Scientist: The target is ribonuclease H from Acidithiobacillus ferrooxidans, and the site is a mostly helical surface with neighbouring loops and strands. The binder is a nanobody.

Target sequence: MPEKIIELFTDGGCRGNPGIGAWGVWLRLAGQERVLWGFVPETTNNRMELTAALRGLEALKRPSAVRVISDSRYLRDGMTQWLAGWQRRGWRTAGGDAVKNRDIWELLAAVAARHQVQWEWVRGHSGHIENERVDALLNRVMDQYAAGGQAREGEGWL

Starting nanobody: QVQLQESGGGLVQPGGSLRLSCAASGFTFSGHSMYWVRQAPEKGLEWVSTISPGGSSTYYADSVKGRFTVSRDNAKNTLYLQMNSLKPEDAAQYYCAKLNGTVSFPNGLYRGQGTQVTVSS

The two are predicted to dock like this:
Amino acid sequence: MPEKIIELFTDGGCRGNPGIGAWGVWLRLAGQERVLWGFVPETTNNRMELTAALRGLEALKRPSAVRVISDSRYLRDGMTQWLAGWQRRGWRTAGGDAVKNRDIWELLAAVAARHQVQWEWVRGHSGHIENERVDALLNRVMDQYAAGGQAREGEGWL
Amino acid sequence: QVQLQESGGGLVQPGGSLRLSCAASGFTFSGHSMYWVRQAPEKGLEWVSTISPGGSSTYYADSVKGRFTVSRDNAKNTLYLQMNSLKPEDAAQYYCAKLNGTVSFPNGLYRGQGTQVTVSS
């Protein structure tokens, strides 16, 4: 029987460095969907990209086959190329520096290990409709919550 | 200075229950998603549960769904894990954890010293 594959369209964004940020994930399977998002008052773009993937995978009810589709090479390359070396080297890069965002990477690795994950990259802002829709959601989240200064999470398109 | 201190572990028989607590200080507790993770001998870190900053969303590893319940009391800066119907495979050191702030600070998962759960069969 064909394996059911869940699509997670993830995106993260930040205004400033550090600055306000948002993460979003659109979970889709066989015509059903769920949308999760969060606002973070002080963060970075890469932290939001990782957080979107983390929160999408956490939301899955059971071990699943999953495509994580993101415009972040950092996410894709970290999960497909760098993670094993980081774990072997005690979370240091090959050059000996401490791995940035280790806190999110540790959780993401632990959560992702429950699933069969394909990490796919798409070019941002290039006509990938699902990626652009999540990107628009991030902008609405940041617009709506920028003045509040407090982390928030929600569900559904804004 | 961030501090997380777990408590409530112990020895139980299979089918028993434990309630873990995690006292948090040194950060705005209500502004962070909180995590329970565990580690057994010879195994890597295992994600157990996540709870959103307000407590409205909870997430569980498949191995613990229906048996464990995460909750938080933001007025007391305390995270909880109610563990029911414990199995030998749940035996581990349990940690509460949080993500760090910006990338500019030293990084690793912030967690306490942990509390040991032992399930004797």

Colleague: The structures and all effects on binding are computed predictions, not measurements. Numbering is sequential along each chain, with no antibody scheme. Each round mutates the parent, the best nanobody so far.

Scientist: What do G101→L, N107→S and L109→A do in CDR3?

Colleague: G101 grazes target R47, N107 grazes target R102, and L109 contacts target E106 and L107. The variant scores level with the parent, which stays. In a shifted pose, L101 meets target V40, M48 and T51, while the other two positions lose contact, perhaps cancelling the gain.

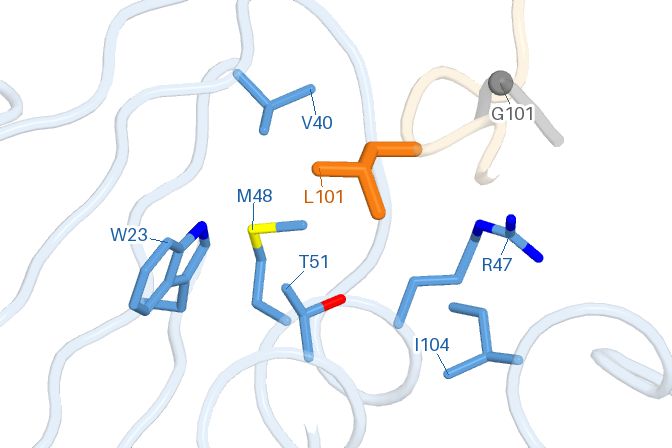
G101→L near target V40, M48 and T51, with the old residue gray, the new orange and the target blue. The close-ups each come from a single predicted structure, whose polar contacts are dashed; the text counts only contacts that most of the models share.

Scientist: And G101→L with S33→R and S57→N?

Colleague: S33 hydrogen-bonds to target R55 and E153; S57 has no stable partner. This scores slightly above the parent and replaces it. R33 forms a salt bridge with target E153, though beside the positive R55. L101 rests against target V40 and T51, its backbone bonding to T43 and R47. Either could help; N57 remains unengaged.

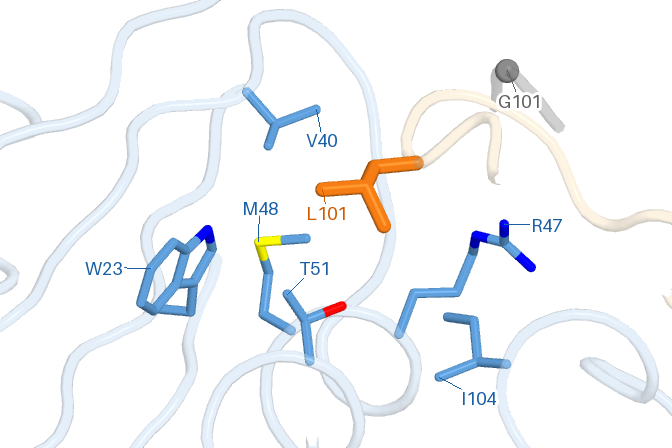
G101→L near target V40, R47 and T51.

Scientist: What about L101→T and F105→E?

Colleague: L101 holds those new contacts, while F105 has no lasting ones. The pair is predicted to be tolerated, but is not kept. T101 only brushes target E42; a new salt bridge from binder R33 to target E58 may compensate.

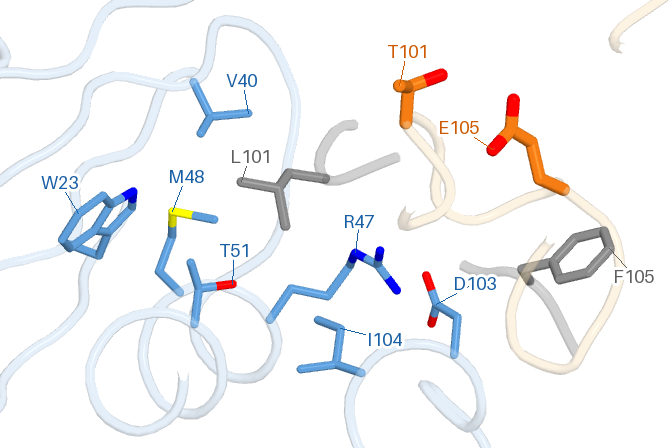
L101→T and F105→E with target V40, T51 and D103.

Scientist: How do R33→D, V103→W and G108→S fare?

Colleague: R33 pairs with target E153, V103 skims target R47, and G108 skims target R102, D103 and E106. The result is a far poorer predicted binder, with no reliable placement. Aspartate might repel target E153, but no single mutation can be blamed.

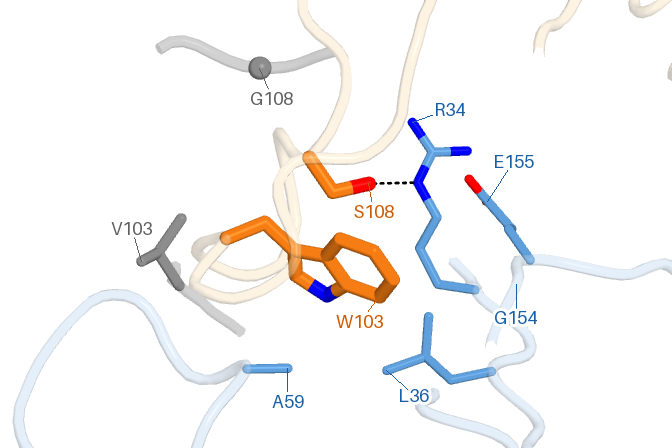
V103→W and G108→S with target R34, L36 and A59.

Scientist: Suppose we take R33→H and L109→V?

Colleague: R33 touches target R55 and E153; L109 lies against target D103, E106 and L107. The score is about the same, so the parent stays. H33 hydrogen-bonds to both of arginine's partners and V109 retains target D103 and E106, which apparently suffices.

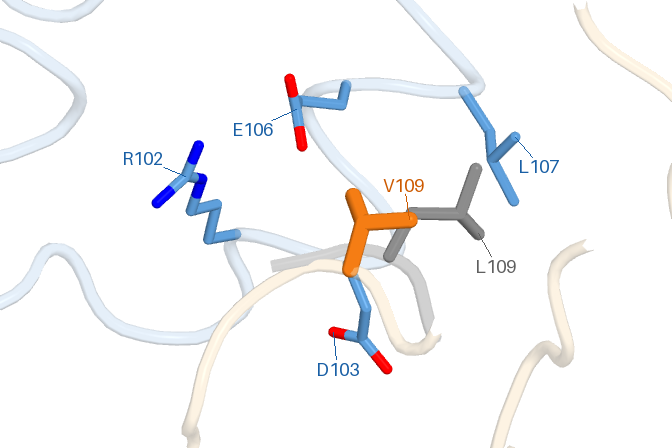
L109→V beside target D103, E106 and L107.

Scientist: And T102→S with L109→A?

Colleague: T102 lightly touches target V40 and E42, and L109's backbone bonds to target E106. Predicted binding is essentially unchanged, and neither is kept. S102 bonds to the backbone of target E42 and A109's backbone to target D103, possibly offsetting lost packing.

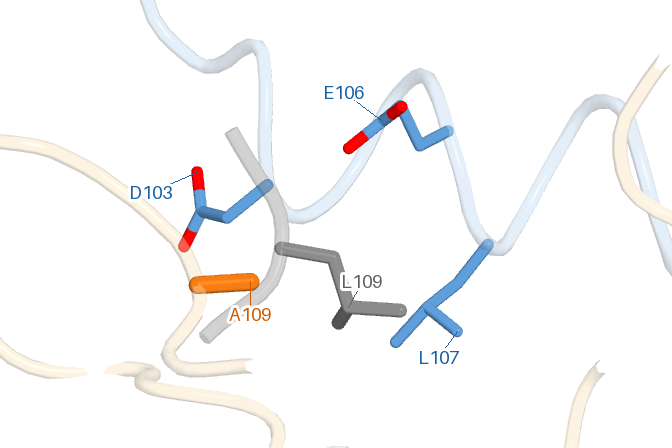
L109→A beside target D103, E106 and L107.

Scientist: What comes of L99→Y, L101→E and L109→R?

Colleague: L99 nestles against target D103, I104 and L107, L101 against target V40 and T51, and L109 against target D103, E106 and L107. The set is predicted to be severely damaging, and no dependable pose emerges. Bulk or charge probably suits these partly nonpolar patches poorly.

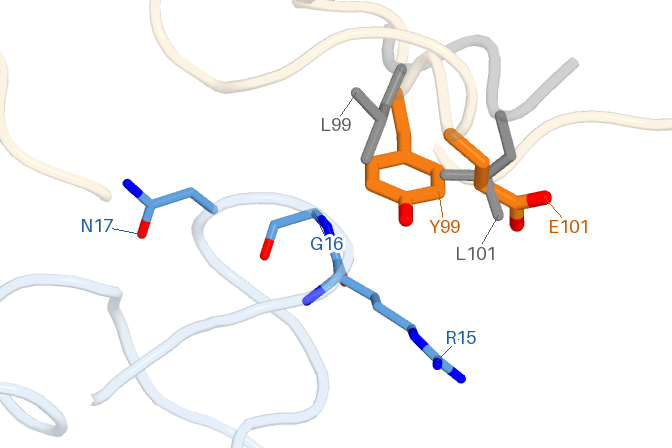
L99→Y and L101→E with target R15, G16 and N17.

Scientist: How about Y35→R and S104→Q?

Colleague: Y35 hydrogen-bonds to target E58 and leans on target L107; S104 grazes target R47 and N101. The variant scores below the parent. R35 forms a salt bridge with target E58 but sits near target R55, so repulsion may outweigh the gain. Q104 just reaches target E42.

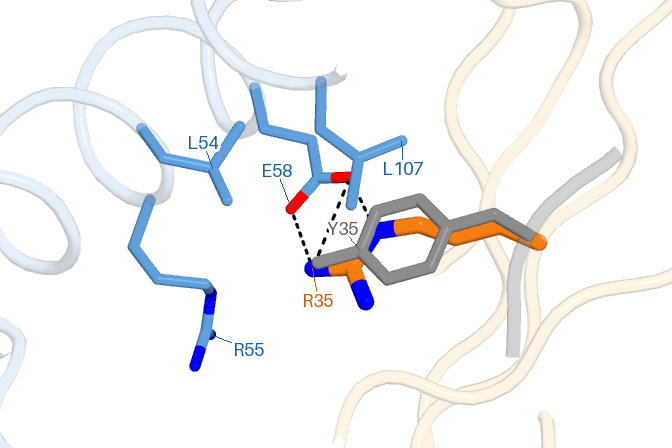
Y35→R among target R55, E58 and L107.

Scientist: What happens with F105→E, N107→P and L109→W?

Colleague: F105 is unengaged, N107 skims target R102, and L109 holds target D103, E106 and L107. These mutations are predicted to diminish binding. W109 keeps only target L107, the pose moves, and binder R33 trades target E153 for E58. A bulky ring or rigid proline may disturb the loop.

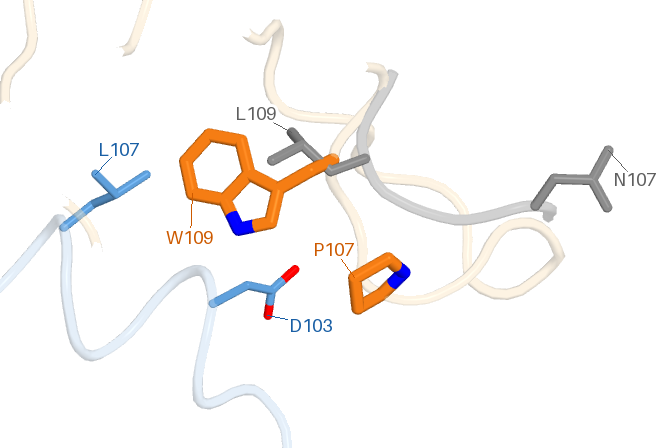
L109→W and N107→P near target D103 and L107.

Scientist: And R33→Q with L109→N?

Colleague: R33 bridges to target E153, and L109 covers target L107 and its neighbours. This design is inferior by the score. Q33 hydrogen-bonds to target R55 and E58, but N109 loses steady contact, suggesting that a small polar amide replaces leucine's packing poorly.

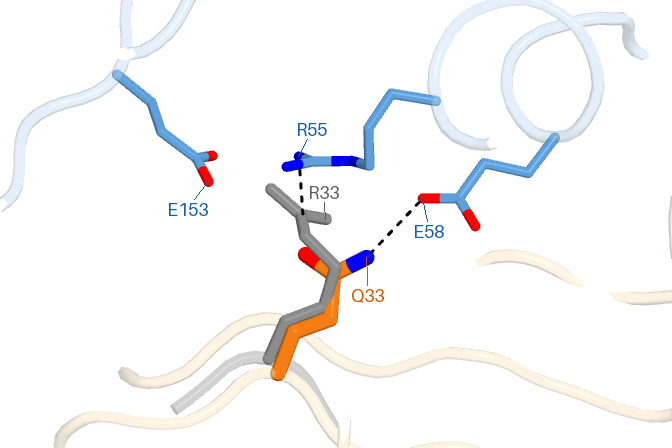
R33→Q with target R55, E58 and E153.

Scientist: What of R33→T, F105→E and N107→G?

Colleague: Of the old residues, only R33 has firm partners, target R55 and E153. The variant is a poorer predicted binder. The pose shifts and T33 scarcely reaches target R55 and E58, so threonine may be too short, though it is not tested alone.

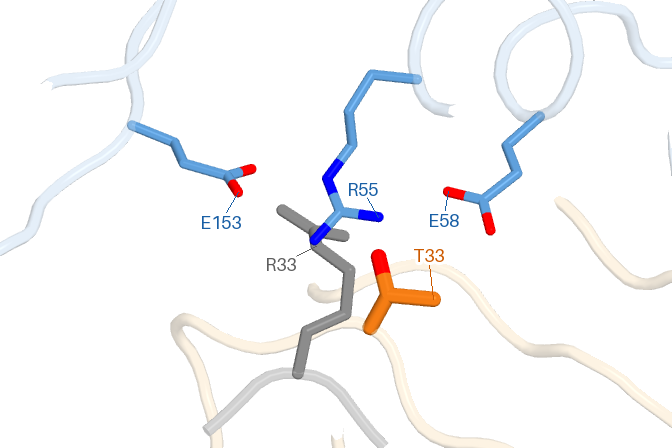
R33→T with target R55, E58 and E153.

Scientist: How does the round with Y35→N and Y59→E go?

Colleague: Y35 contacts target E58 and L107, and Y59 rests on target A59. It scores far below the parent. E59 gains a salt bridge to target K61, but N35 hardly reaches tyrosine's partners, and binder L99 loses target L107. Removing the ring at 35 plausibly loosens the shared packing.

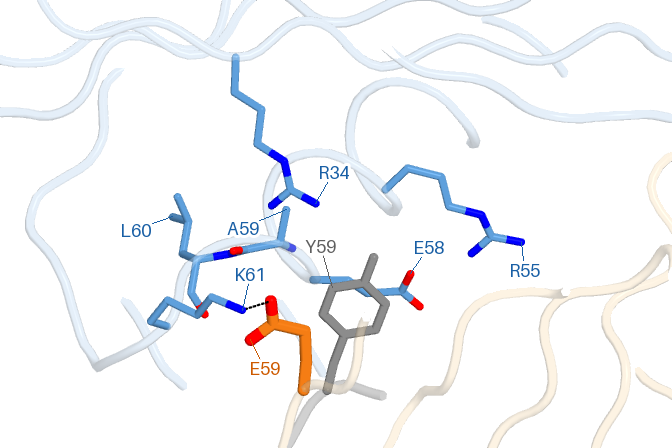
Y59→E near target E58, A59 and K61.

Scientist: And L99→R with N107→K?

Colleague: L99 sits on target D103, I104 and L107, while N107 brushes target R102. The pair is predicted to diminish binding sharply, leaving the placement uncertain. Burying arginine against nonpolar residues is probably costly, and lysine might repel target R102.

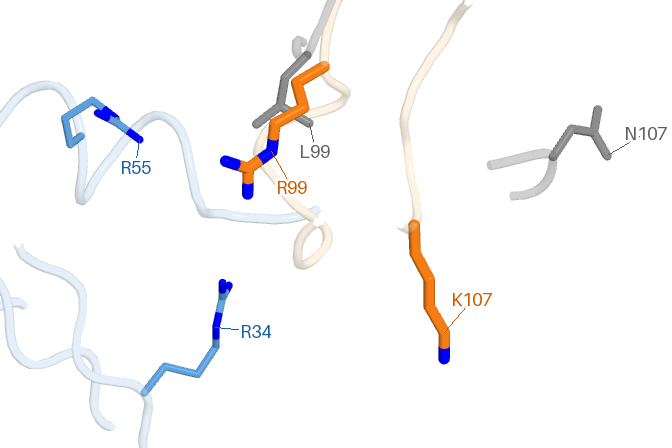
L99→R and N107→K with target R34 and R55.

Scientist: What do R33→Y and L99→N give?

Colleague: R33 meets target R55 and E153, and L99 the patch around target I104. The design is greatly inferior by the score. There is no trustworthy pose to read, but losing leucine's hydrophobic contact is a plausible cause.

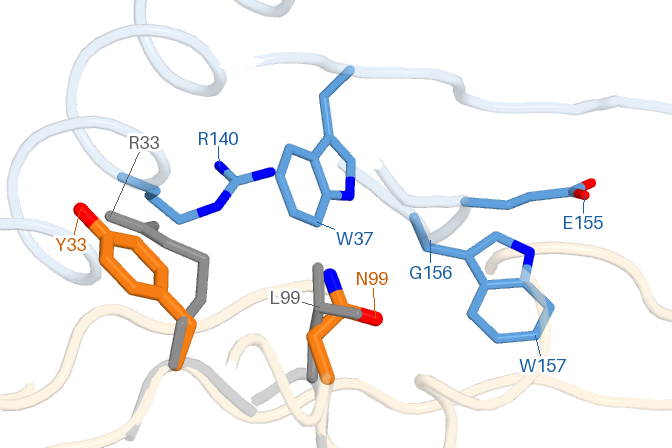
L99→N and R33→Y with target W37, R140 and W157.

Scientist: And R33→F with L109→Y?

Colleague: R33 has its salt bridge to target E153, and L109 its backbone bond to target E106. The changes are predicted to be tolerated, though the parent stays. In a shifted pose, F33 lies against target R55 and E58, and Y109 grazes target D103 and L107. The salt bridge seems dispensable, with new packing perhaps compensating.

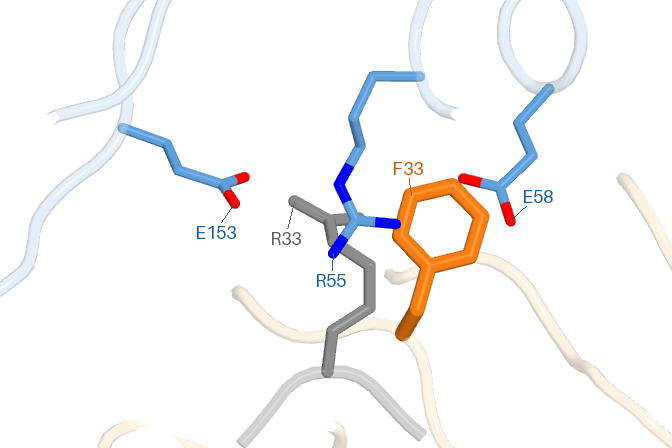
R33→F with target R55, E58 and E153.

Scientist: How about T102→S and F105→H?

Colleague: T102 skims target V40 and E42, and F105 has no regular partner. The pair is predicted to boost binding and becomes the parent. S102 lightly touches the region around target E42, H105 brushes target R47, R102 and D103, and binder Y35 gains a hydrogen bond to target R55. Such small changes do not fully explain the gain.

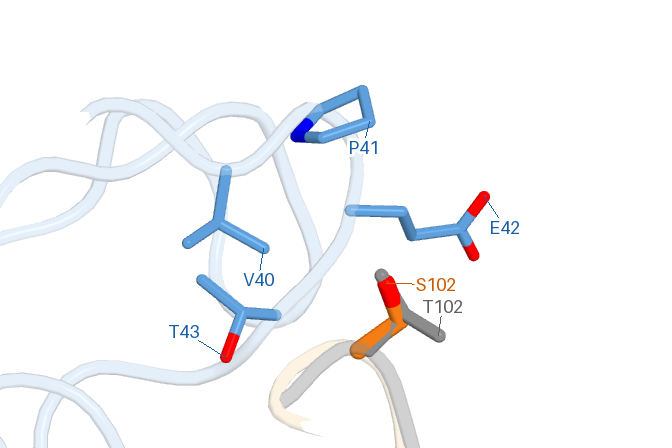
T102→S beside target V40, E42 and T43.

Scientist: What follows from Y35→E, L99→F and S104→E?

Colleague: Y35 bonds to target R55 and E58, L99 contacts target D103, I104 and L107, and S104 now bonds to the backbone of target N101. The variant scores far below the parent, without a credible pose. Glutamate near target E58 or crowding by phenylalanine could be responsible.

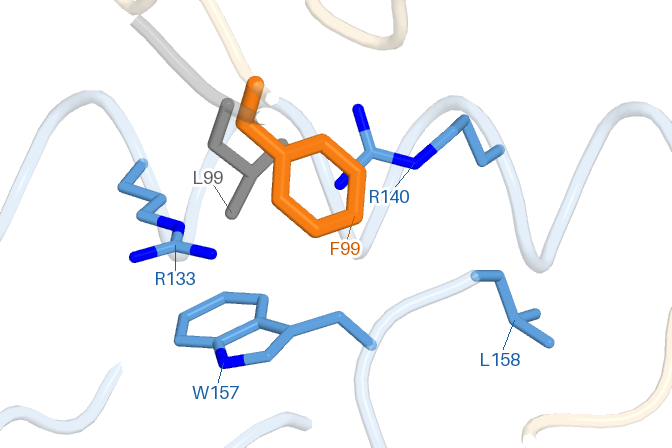
L99→F with target R133, R140 and W157.

Scientist: And H32→D with N107→G?

Colleague: H32 has no stable contact, and N107 grazes target R102. This is superior by the score and is kept. Neither new residue adds contacts, but the backbone of binder H105 now bonds to target D103. Glycine may let the loop settle, although it also appears in an earlier, poorer design, and D32 could contribute.

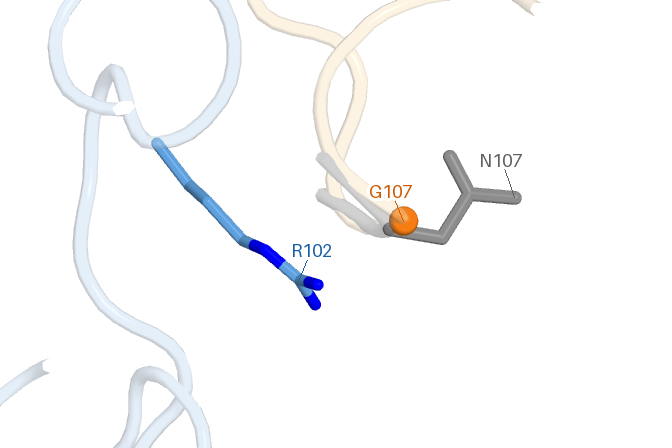
N107→G beside target R102.

Scientist: Which design is best overall?

Colleague: That one, which scores far above the start and has a confidently predicted interface. It carries H32→D, S33→R, S57→N, G101→L, T102→S, F105→H and N107→G.

Final nanobody: QVQLQESGGGLVQPGGSLRLSCAASGFTFSGDRMYWVRQAPEKGLEWVSTISPGGSNTYYADSVKGRFTVSRDNAKNTLYLQMNSLKPEDAAQYYCAKLNLSVSHPGGLYRGQGTQVTVSS

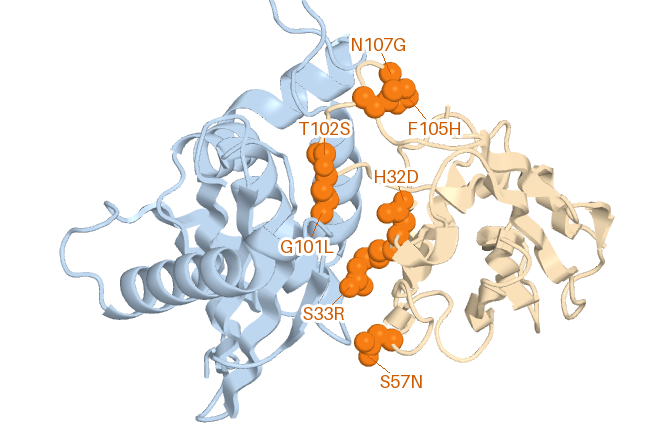
The final complex, with the target pale blue, the binder pale orange and the mutated side chains as orange spheres.

Scientist: So what does this target want from a binder?

Colleague: The predictions favor leucine at binder position 99, against target I104 and L107, and tyrosine at 35, which also covers target L107 while bonding to R55 and E58. Every design replacing either scores lower, though always with other mutations present.

At binder position 33, they favor a side chain that lies against target R55: arginine, with histidine or phenylalanine tolerated. Leucines at 101 and 109 add packing but are more replaceable. Binder S102, S104 and H105 accompany a CDR3 rich in hydrogen bonds to target E42, R47, N101 and D103, while framework W47 covers target A110, V111 and R114.

The combinations to avoid put charged, polar or aromatic residues at binder position 99, remove the ring at 35, or place aspartate, threonine or glutamine at 33. A new salt bridge is no guarantee of better predicted binding, especially when packing is lost with it.